# Mutating a minibinder against an integron gene cassette protein

The target is a bacterial integron gene cassette protein. Its binding site lies mainly on a helical stretch near the C-terminus, bordered by strands and loops.

Target sequence: MKVMVVKTLKELLEHDSRLEAIRSELEANIGDEQLEYALILESRGSLQKPPSANGILPSVAILTARELILVETKPNKEDARGYIPIINRMLIADIVGTTQEAGRFKVLLGGGGNVVFDVDQPSALLPFIGTLSGLIRNVSS

Starting binder, 85 residues: DELYNLELKLFQVVFLGEYKPGPKFSLTLAGKKYELVIKSNENKKELIAFSEKLIKAVEKDKKYSKEEKEDKIQSFEFLIEKLKQ

Structure prediction before any mutation:
Amino acid sequence: MKVMVVKTLKELLEHDSRLEAIRSELEANIGDEQLEYALILESRGSLQKPPSANGILPSVAILTARELILVETKPNKEDARGYIPIINRMLIADIVGTTQEAGRFKVLLGGGGNVVFDVDQPSALLPFIGTLSGLIRNVSS
Amino acid sequence: DELYNLELKLFQVVFLGEYKPGPKFSLTLAGKKYELVIKSNENKKELIAFSEKLIKAVEKDKKYSKEEKEDKIQSFEFLIEKLKQ
Repeated sequence: MKVMVVKTLKELLEHDSRLEAIRSELEANIGDEQLEYALILESRGSLQKPPSANGILPSVAILTARELILVETKPNKEDARGYIPIINRMLIADIVGTTQEAGRFKVLLGGGGNVVFDVDQPSALLPFIGTLSGLIRNVSS
Repeated sequence: DELYNLELKLFQVVFLGEYKPGPKFSLTLAGKKYELVIKSNENKKELIAFSEKLIKAVEKDKKYSKEEKEDKIQSFEFLIEKLKQ
């Protein structure tokens, strides 16, 4: 079982070796910051997932006490073995609401944007949803 | 899905501290009926025992794939660990 309750980036990297490919960018952006939860977002249709070693890295949603951090990757067009990490950091205090429907979980931001979590197995989102909901309450006065 | 709705309610009660005189959940897993009224996370031992019972029932239920079972079981195990805190 892949348990995503991790306290540090080091623990996250030990938990899922696929993330080693972007270790330097993760270290630069997260460093020693304490993590509340990390969710590994596998592609839909798990029966046909490409091998992670030579293809697609999973996305990661990371919660700290103050931020939601989304880590995505795309293949480097100029280096077939390379990845370009795309890291978005959002303040939890900027979240104005959440919605849940039919296996989708949406996080609504004050600027009108949203983040959508859409997985084959919505039960995998429940620990993340619970942790985020508690953090939202903690930062709301 | 009745099981997912129960899972979601359990997480809301445990993580948000939401309490109401709750709905009654009725579901069938592996041919057996289960009923629960979720009161609050103050009944931690009862919620843990119920979650453990549901894990065993999910393991036996043929309507879930292996991956679906693993995800549901991991979710209940996370909930149990939170309740033990």

The binder's helices 1 and 3 face this site, which mixes nonpolar target residues such as L126 and P127 with polar ones such as Q121 and S123. All structures and changes in binding here come from computation, not experiment. Each design is built on and compared with the template, the best design so far.

## D71S

Q: The binder's D71, in helix 3, rests against the target's Q121 and A124. What happens when it becomes serine?

A: Computed binding goes up sharply, and this design becomes the template. S71 keeps the contact with Q121, which the binder's E67 now also reaches. A smaller, uncharged side chain probably fits more easily this close to the target.

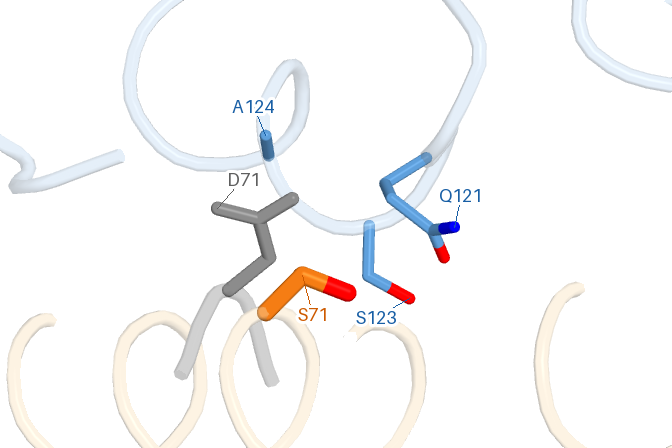
D71S beside the target's Q121, S123 and A124, with the old side chain gray, the new one orange and target residues blue. The close-ups each come from a single predicted structure, whose polar contacts are dashed; only those that persist from model to model count as bonds in the text.

## E7A/E68P

Q: In helix 1, the binder's E7 hydrogen-bonds to the target's S123 and touches L126. In helix 3, E68 grazes the target's Q121. How do alanine and proline compare?

A: The pair is predicted to weaken binding greatly and is dropped. A7 hardly reaches L126, and S123 loses hydrogen bonds from binder positions 7 and 72, although S71 gains one to the target's A124 backbone. Both the lost bonds and proline's tendency to disturb helices could contribute.

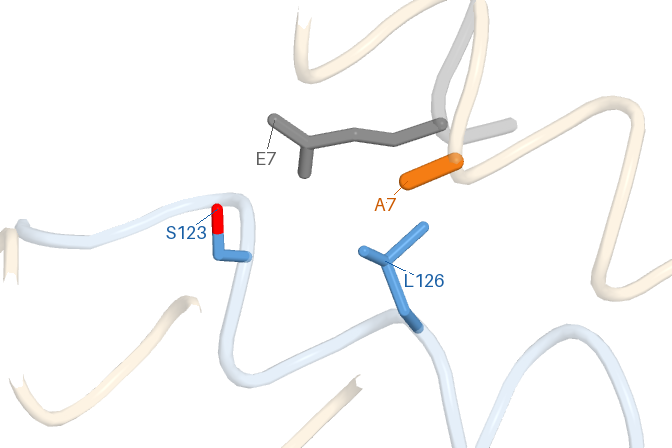
E7A with the target's S123 and L126.

## E18K/S71E

Q: The binder's loop residue E18 brushes the target's R137, and S71 lies against its Q121. What do lysine at 18 and glutamate at 71 do?

A: Computed binding falls steeply, so the template stays. K18 finds no lasting contact. E71 still touches Q121, but the binder's E67 no longer does. A bulkier, acidic residue at 71 may undo serine's benefit, while K18 may be repelled by R137.

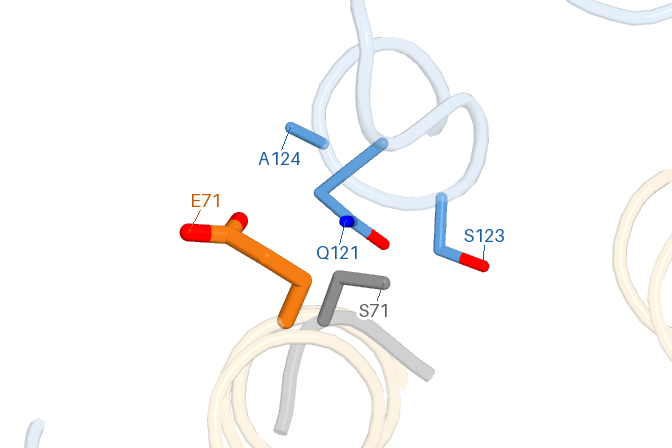
S71E near the target's Q121, S123 and A124.

## E7Q/S75A

Q: The binder's E7 bonds to the target's S123 and touches L126, while S75 in helix 3 contacts S123 and hydrogen-bonds to its backbone. What if they become glutamine and alanine?

A: This is expected to enhance affinity, and both mutations join the template. Q7 keeps glutamate's contacts without the charge, A75 meets L126, and the binder's S71 settles against S123 and A124. A few contacts elsewhere disappear, including the bond from binder K72 to S123. Alanine plausibly suits both its helix and the nonpolar L126, but the credit cannot be divided.

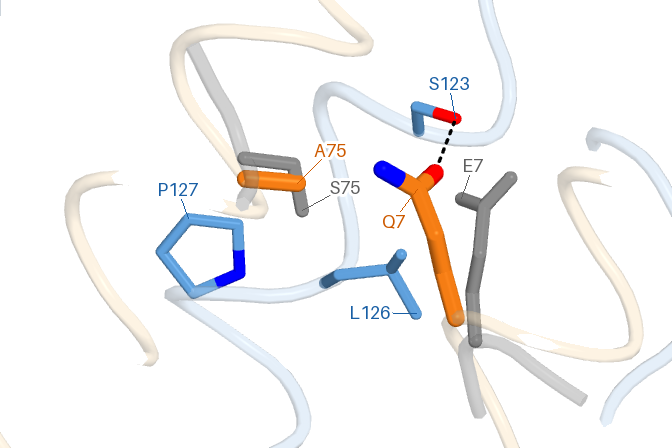
S75A and E7Q with the target's S123, L126 and P127.

## Y4A/L16Y

Q: In helix 1, the binder's Y4 covers the target's P122, S123 and L126. Its L16 touches the target's S133 and has a backbone hydrogen bond with R137. What follows from alanine at 4 and tyrosine at 16?

A: Predicted binding is much weaker, and neither mutation is kept. Y16 adds a hydrogen bond to S133 and leans on R137, but A4 scarcely reaches the old ring's partners. Losing that broad coverage probably outweighs any gain at 16.

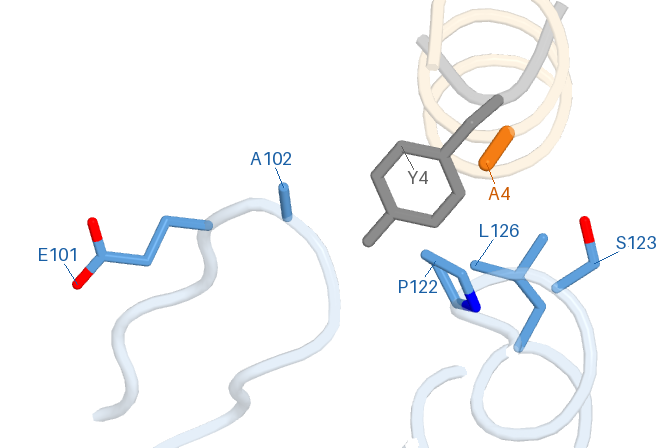
Y4A amid the target's E101, A102, P122, S123 and L126.

## Q7L

Q: The binder's Q7 hydrogen-bonds to the target's S123 and lies against L126. How does leucine fare here?

A: It is expected to reduce affinity, so Q7 remains. L7 touches L126 but cannot bond to S123. Elsewhere, binder Y4 gains a bond to target Q100, and binder F11 contacts target P127. Leucine likely suffers because it gives up a polar contact without finding a new partner of its own.

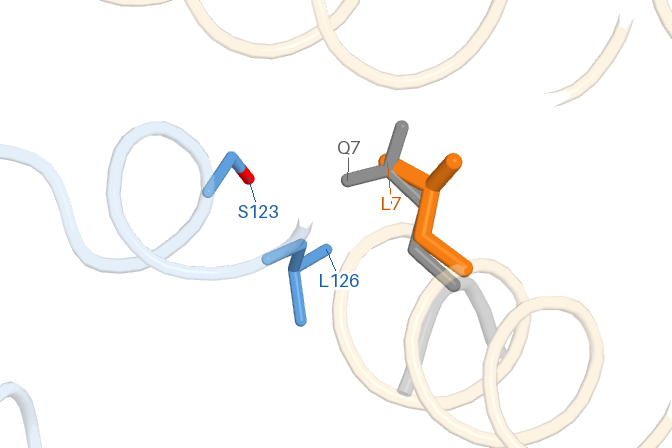
Q7L beside the target's S123 and L126.

## E68R/S71N

Q: The binder's E68 skims the target's Q121, and S71 nestles against Q121, S123 and A124. What is the effect of arginine at 68 and asparagine at 71?

A: Computed binding goes down, and the template stands. R68 stays marginal. N71 hydrogen-bonds to Q121 but loses S123 and A124, which suggests that a compact fit matters more here than an added bond. Arginine may share the blame.

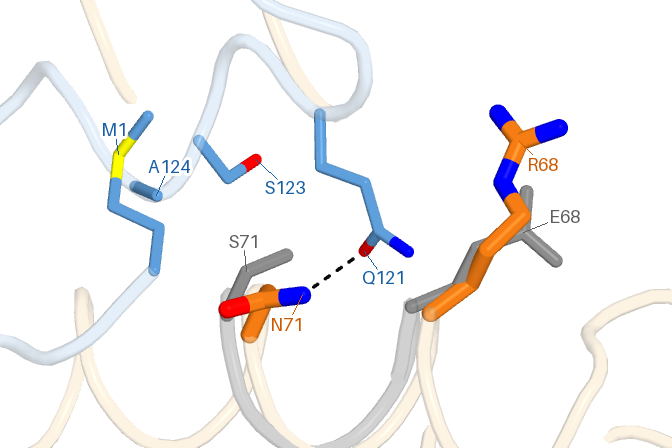
S71N and E68R with the target's M1, Q121, S123 and A124.

## Y4L/L16W

Q: Binder Y4 spans the target's P122, S123 and L126, while binder L16 contacts S133 and shares a backbone bond with R137. What about leucine at 4 and tryptophan at 16?

A: The design is predicted to weaken binding and is set aside. L4 holds only P122. W16 reaches the target's Q100 and I129 and bonds to S133, but the R137 bond is gone. Again, extra contact at 16 seems unable to repay lost coverage at 4, though tryptophan may carry its own cost.

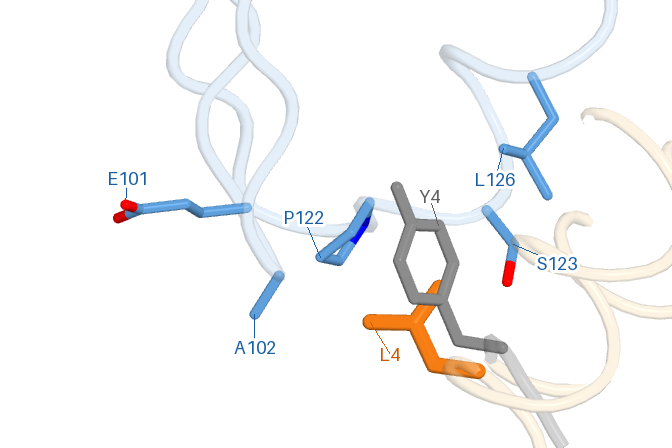
Y4L near the target's E101, A102, P122, S123 and L126.

## L16K/P23Q

Q: The binder's L16 meets the target's S133 and R137, whereas P23, in a binder strand, makes no consistent target contact. What comes of lysine at 16 and glutamine at 23?

A: Together they are predicted to strengthen binding, giving a new template. K16 keeps leucine's contacts, and Q23 stays off the interface. Binder F11 regains target P127, and binder K72 bonds to S123 again. Lysine may suit a polar edge better than leucine, but contacts at the mutated positions do not explain the gain.

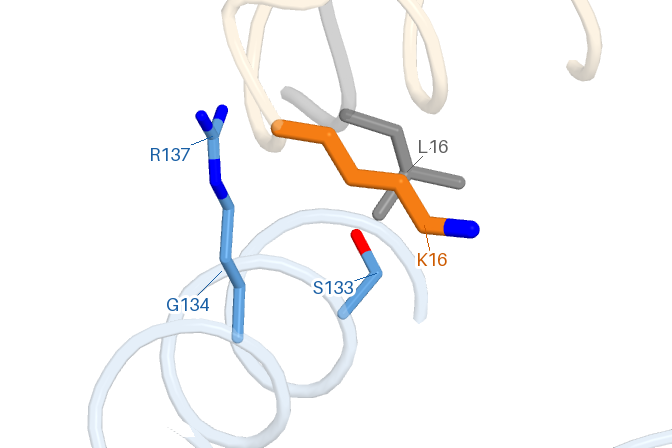
L16K with the target's S133, G134 and R137.

## Y4F

Q: In this template, the binder's Y4 hydrogen-bonds to the target's Q100 and lies across Q100, P122, S123 and L126. What does removing its hydroxyl do?

A: Computed binding is essentially unchanged, and the template keeps Y4. F4 loses the hydrogen bond but touches the same residues, so the aromatic ring appears to do the work.

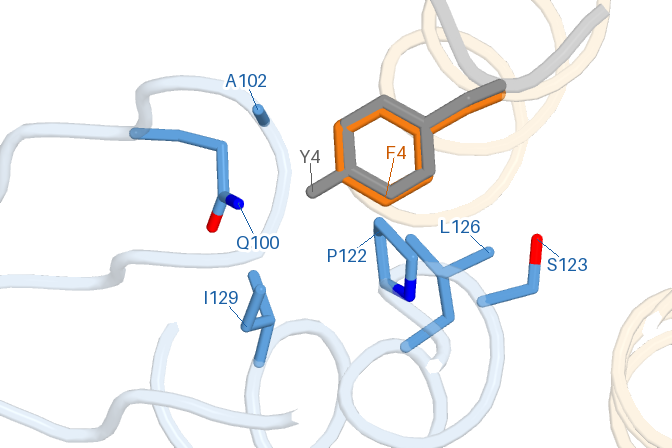
Y4F among the target's Q100, P122, S123 and L126.

## Y4F/E67K

Q: Binder Y4 bonds to the target's Q100 and covers P122, S123 and L126, and binder E67 in helix 3 touches Q121. What if phenylalanine at 4 comes with lysine at 67?

A: Expected affinity stays about level, and the pair is not adopted. F4 again preserves the ring's contacts, and K67 still meets Q121. Since Y4F alone is neutral, the sign of the charge at 67 seems to matter little.

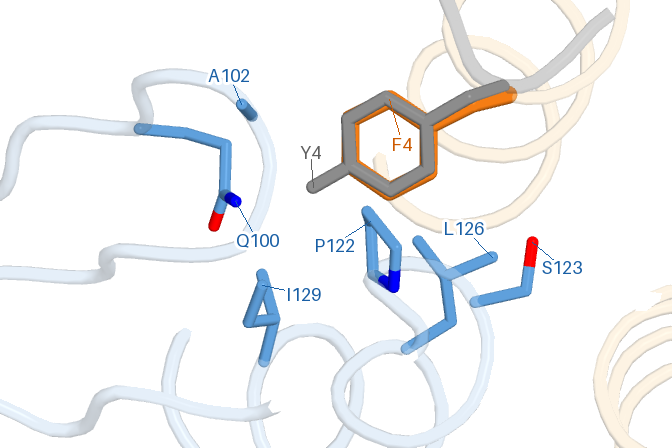
Y4F, in the Y4F/E67K design, with the target's Q100, P122, S123 and L126.

## F15M/E68N

Q: In helix 1, the binder's F15 lies over the target's G130 and T131, while its E68 only just reaches Q121. How do methionine at 15 and asparagine at 68 perform?

A: They are expected to reduce affinity and are discarded. N68 gains a hydrogen bond to Q121, but M15 loses T131, and binder S71 loses target S123. Glycine leaves an open patch on a helix, which a flat ring probably covers better than a flexible chain.

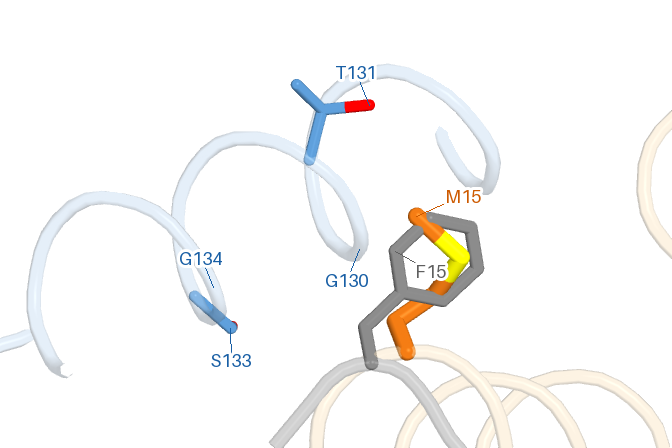
F15M beside the target's G130, T131, S133 and G134.

## Y4N/E68M

Q: Binder Y4 engages the target's Q100, P122, S123 and L126, and binder E68 brushes Q121. What happens with asparagine at 4 and methionine at 68?

A: Computed binding drops, leaving the template in place. N4 touches P122 and bonds to S123 but gives up Q100 and L126. M68 remains peripheral, and the binder's E67 and S71 lose packing, although S71 gains a bond to the target's A124 backbone. A small polar group seems a poor substitute for the ring.

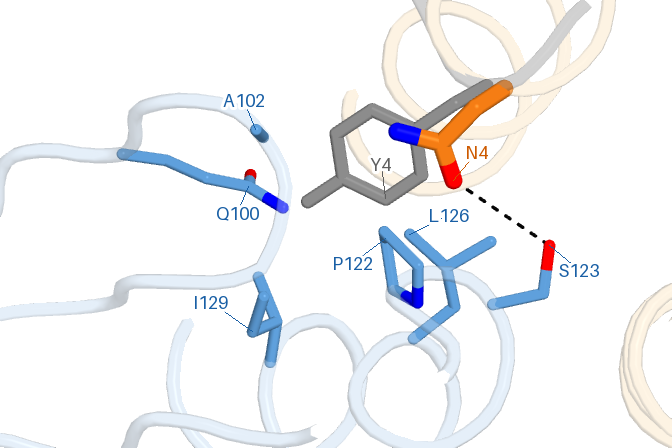
Y4N with the target's Q100, P122, S123 and L126.

## F11H/K72Y

Q: The binder's F11, in helix 1, sits on the target's L126 and P127, and its K72, in helix 3, bonds to S123. What do histidine at 11 and tyrosine at 72 bring?

A: Little change in binding is predicted, so the template is retained. H11 keeps only L126, while Y72 lies against S123 and L126. The binder's Q7 loses its bond to S123, as S71 forms bonds to S123 and the A124 backbone. Gains and losses may cancel.

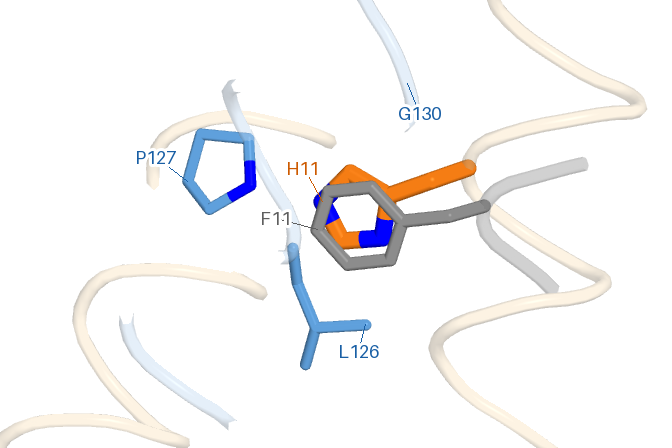
F11H near the target's L126, P127 and G130.

## Q7W/E67K

Q: Binder Q7 bonds to the target's S123 and touches L126, and binder E67 meets Q121. How does the design respond to tryptophan at 7 and lysine at 67?

A: Computed binding holds roughly steady, and neither mutation is carried forward. W7 gives up the hydrogen bond but covers L126 and P127. The binder's F11 shifts from those residues to target G130, and its F15 from G130 to G134. Unlike leucine, tryptophan may offer enough surface to offset the lost bond.

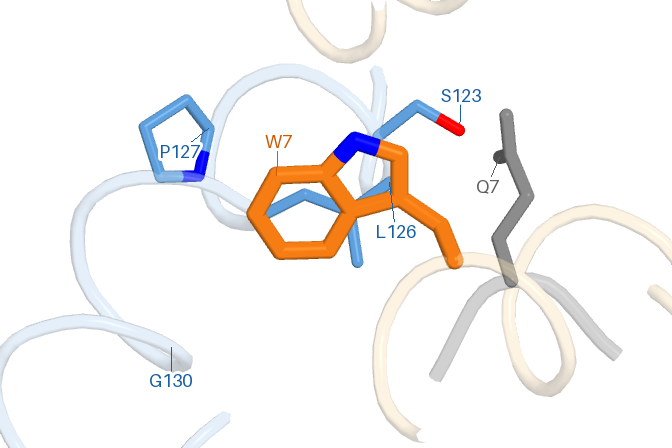
Q7W with the target's S123, L126, P127 and G130.

## E68M/F78L

Q: The binder's E68 grazes the target's Q121, and F78, further along helix 3, sits among the target's V3, V5, Y37 and P127. What results from methionine at 68 and leucine at 78?

A: A large loss of affinity is expected, and the template stays. The binder cannot be placed reliably on the target, so its new contacts are unknown. Because position 68 makes so little contact, removing the ring from this hydrophobic cluster is the likelier cause, though F78L is not tried alone.

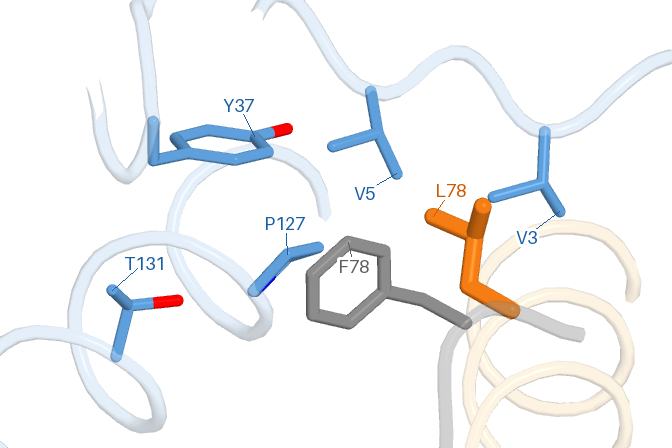
F78L with the target's V3, V5, Y37, P127 and T131.

## The final design: E7Q/L16K/P23Q/D71S/S75A

The best design is the template formed by adding L16K/P23Q to D71S and E7Q/S75A. It is predicted to bind far more strongly than the starting binder, and its interface is modelled with confidence.

Final sequence: DELYNLQLKLFQVVFKGEYKPGQKFSLTLAGKKYELVIKSNENKKELIAFSEKLIKAVEKDKKYSKEEKESKIQAFEFLIEKLKQ

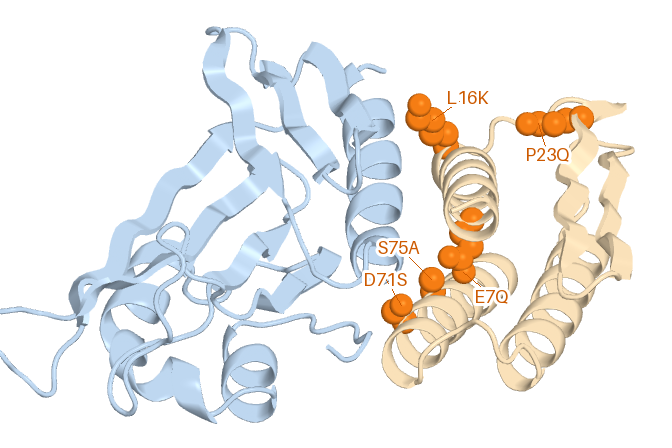
The final complex, with the target pale blue, the binder pale orange and side chains that differ from the start as orange spheres.

## What this target wants from a binder

The predictions favor aromatic rings spread along the site: tyrosine or phenylalanine at binder position 4 over the target's P122 and L126, F15 over its G130 and T131, and F78 against its V3, V5, Y37 and P127. The binder's L8, F11 and A75 gather around the target's L126.

Near the target's Q121, S123 and A124, they favor a small, neutral serine at binder position 71. Position 7 does well with glutamine bonding to S123, or comparably with a broad tryptophan. Lysine at 16 is favored together with glutamine at 23, and position 67 accepts either charge.

The predictions disfavor nonaromatic replacements at 4, 15 and 78, larger or acidic residues at 71, leucine or alanine at 7, and proline at 68. Most of these warnings rest on paired mutations, so the blame on any one residue is an inference.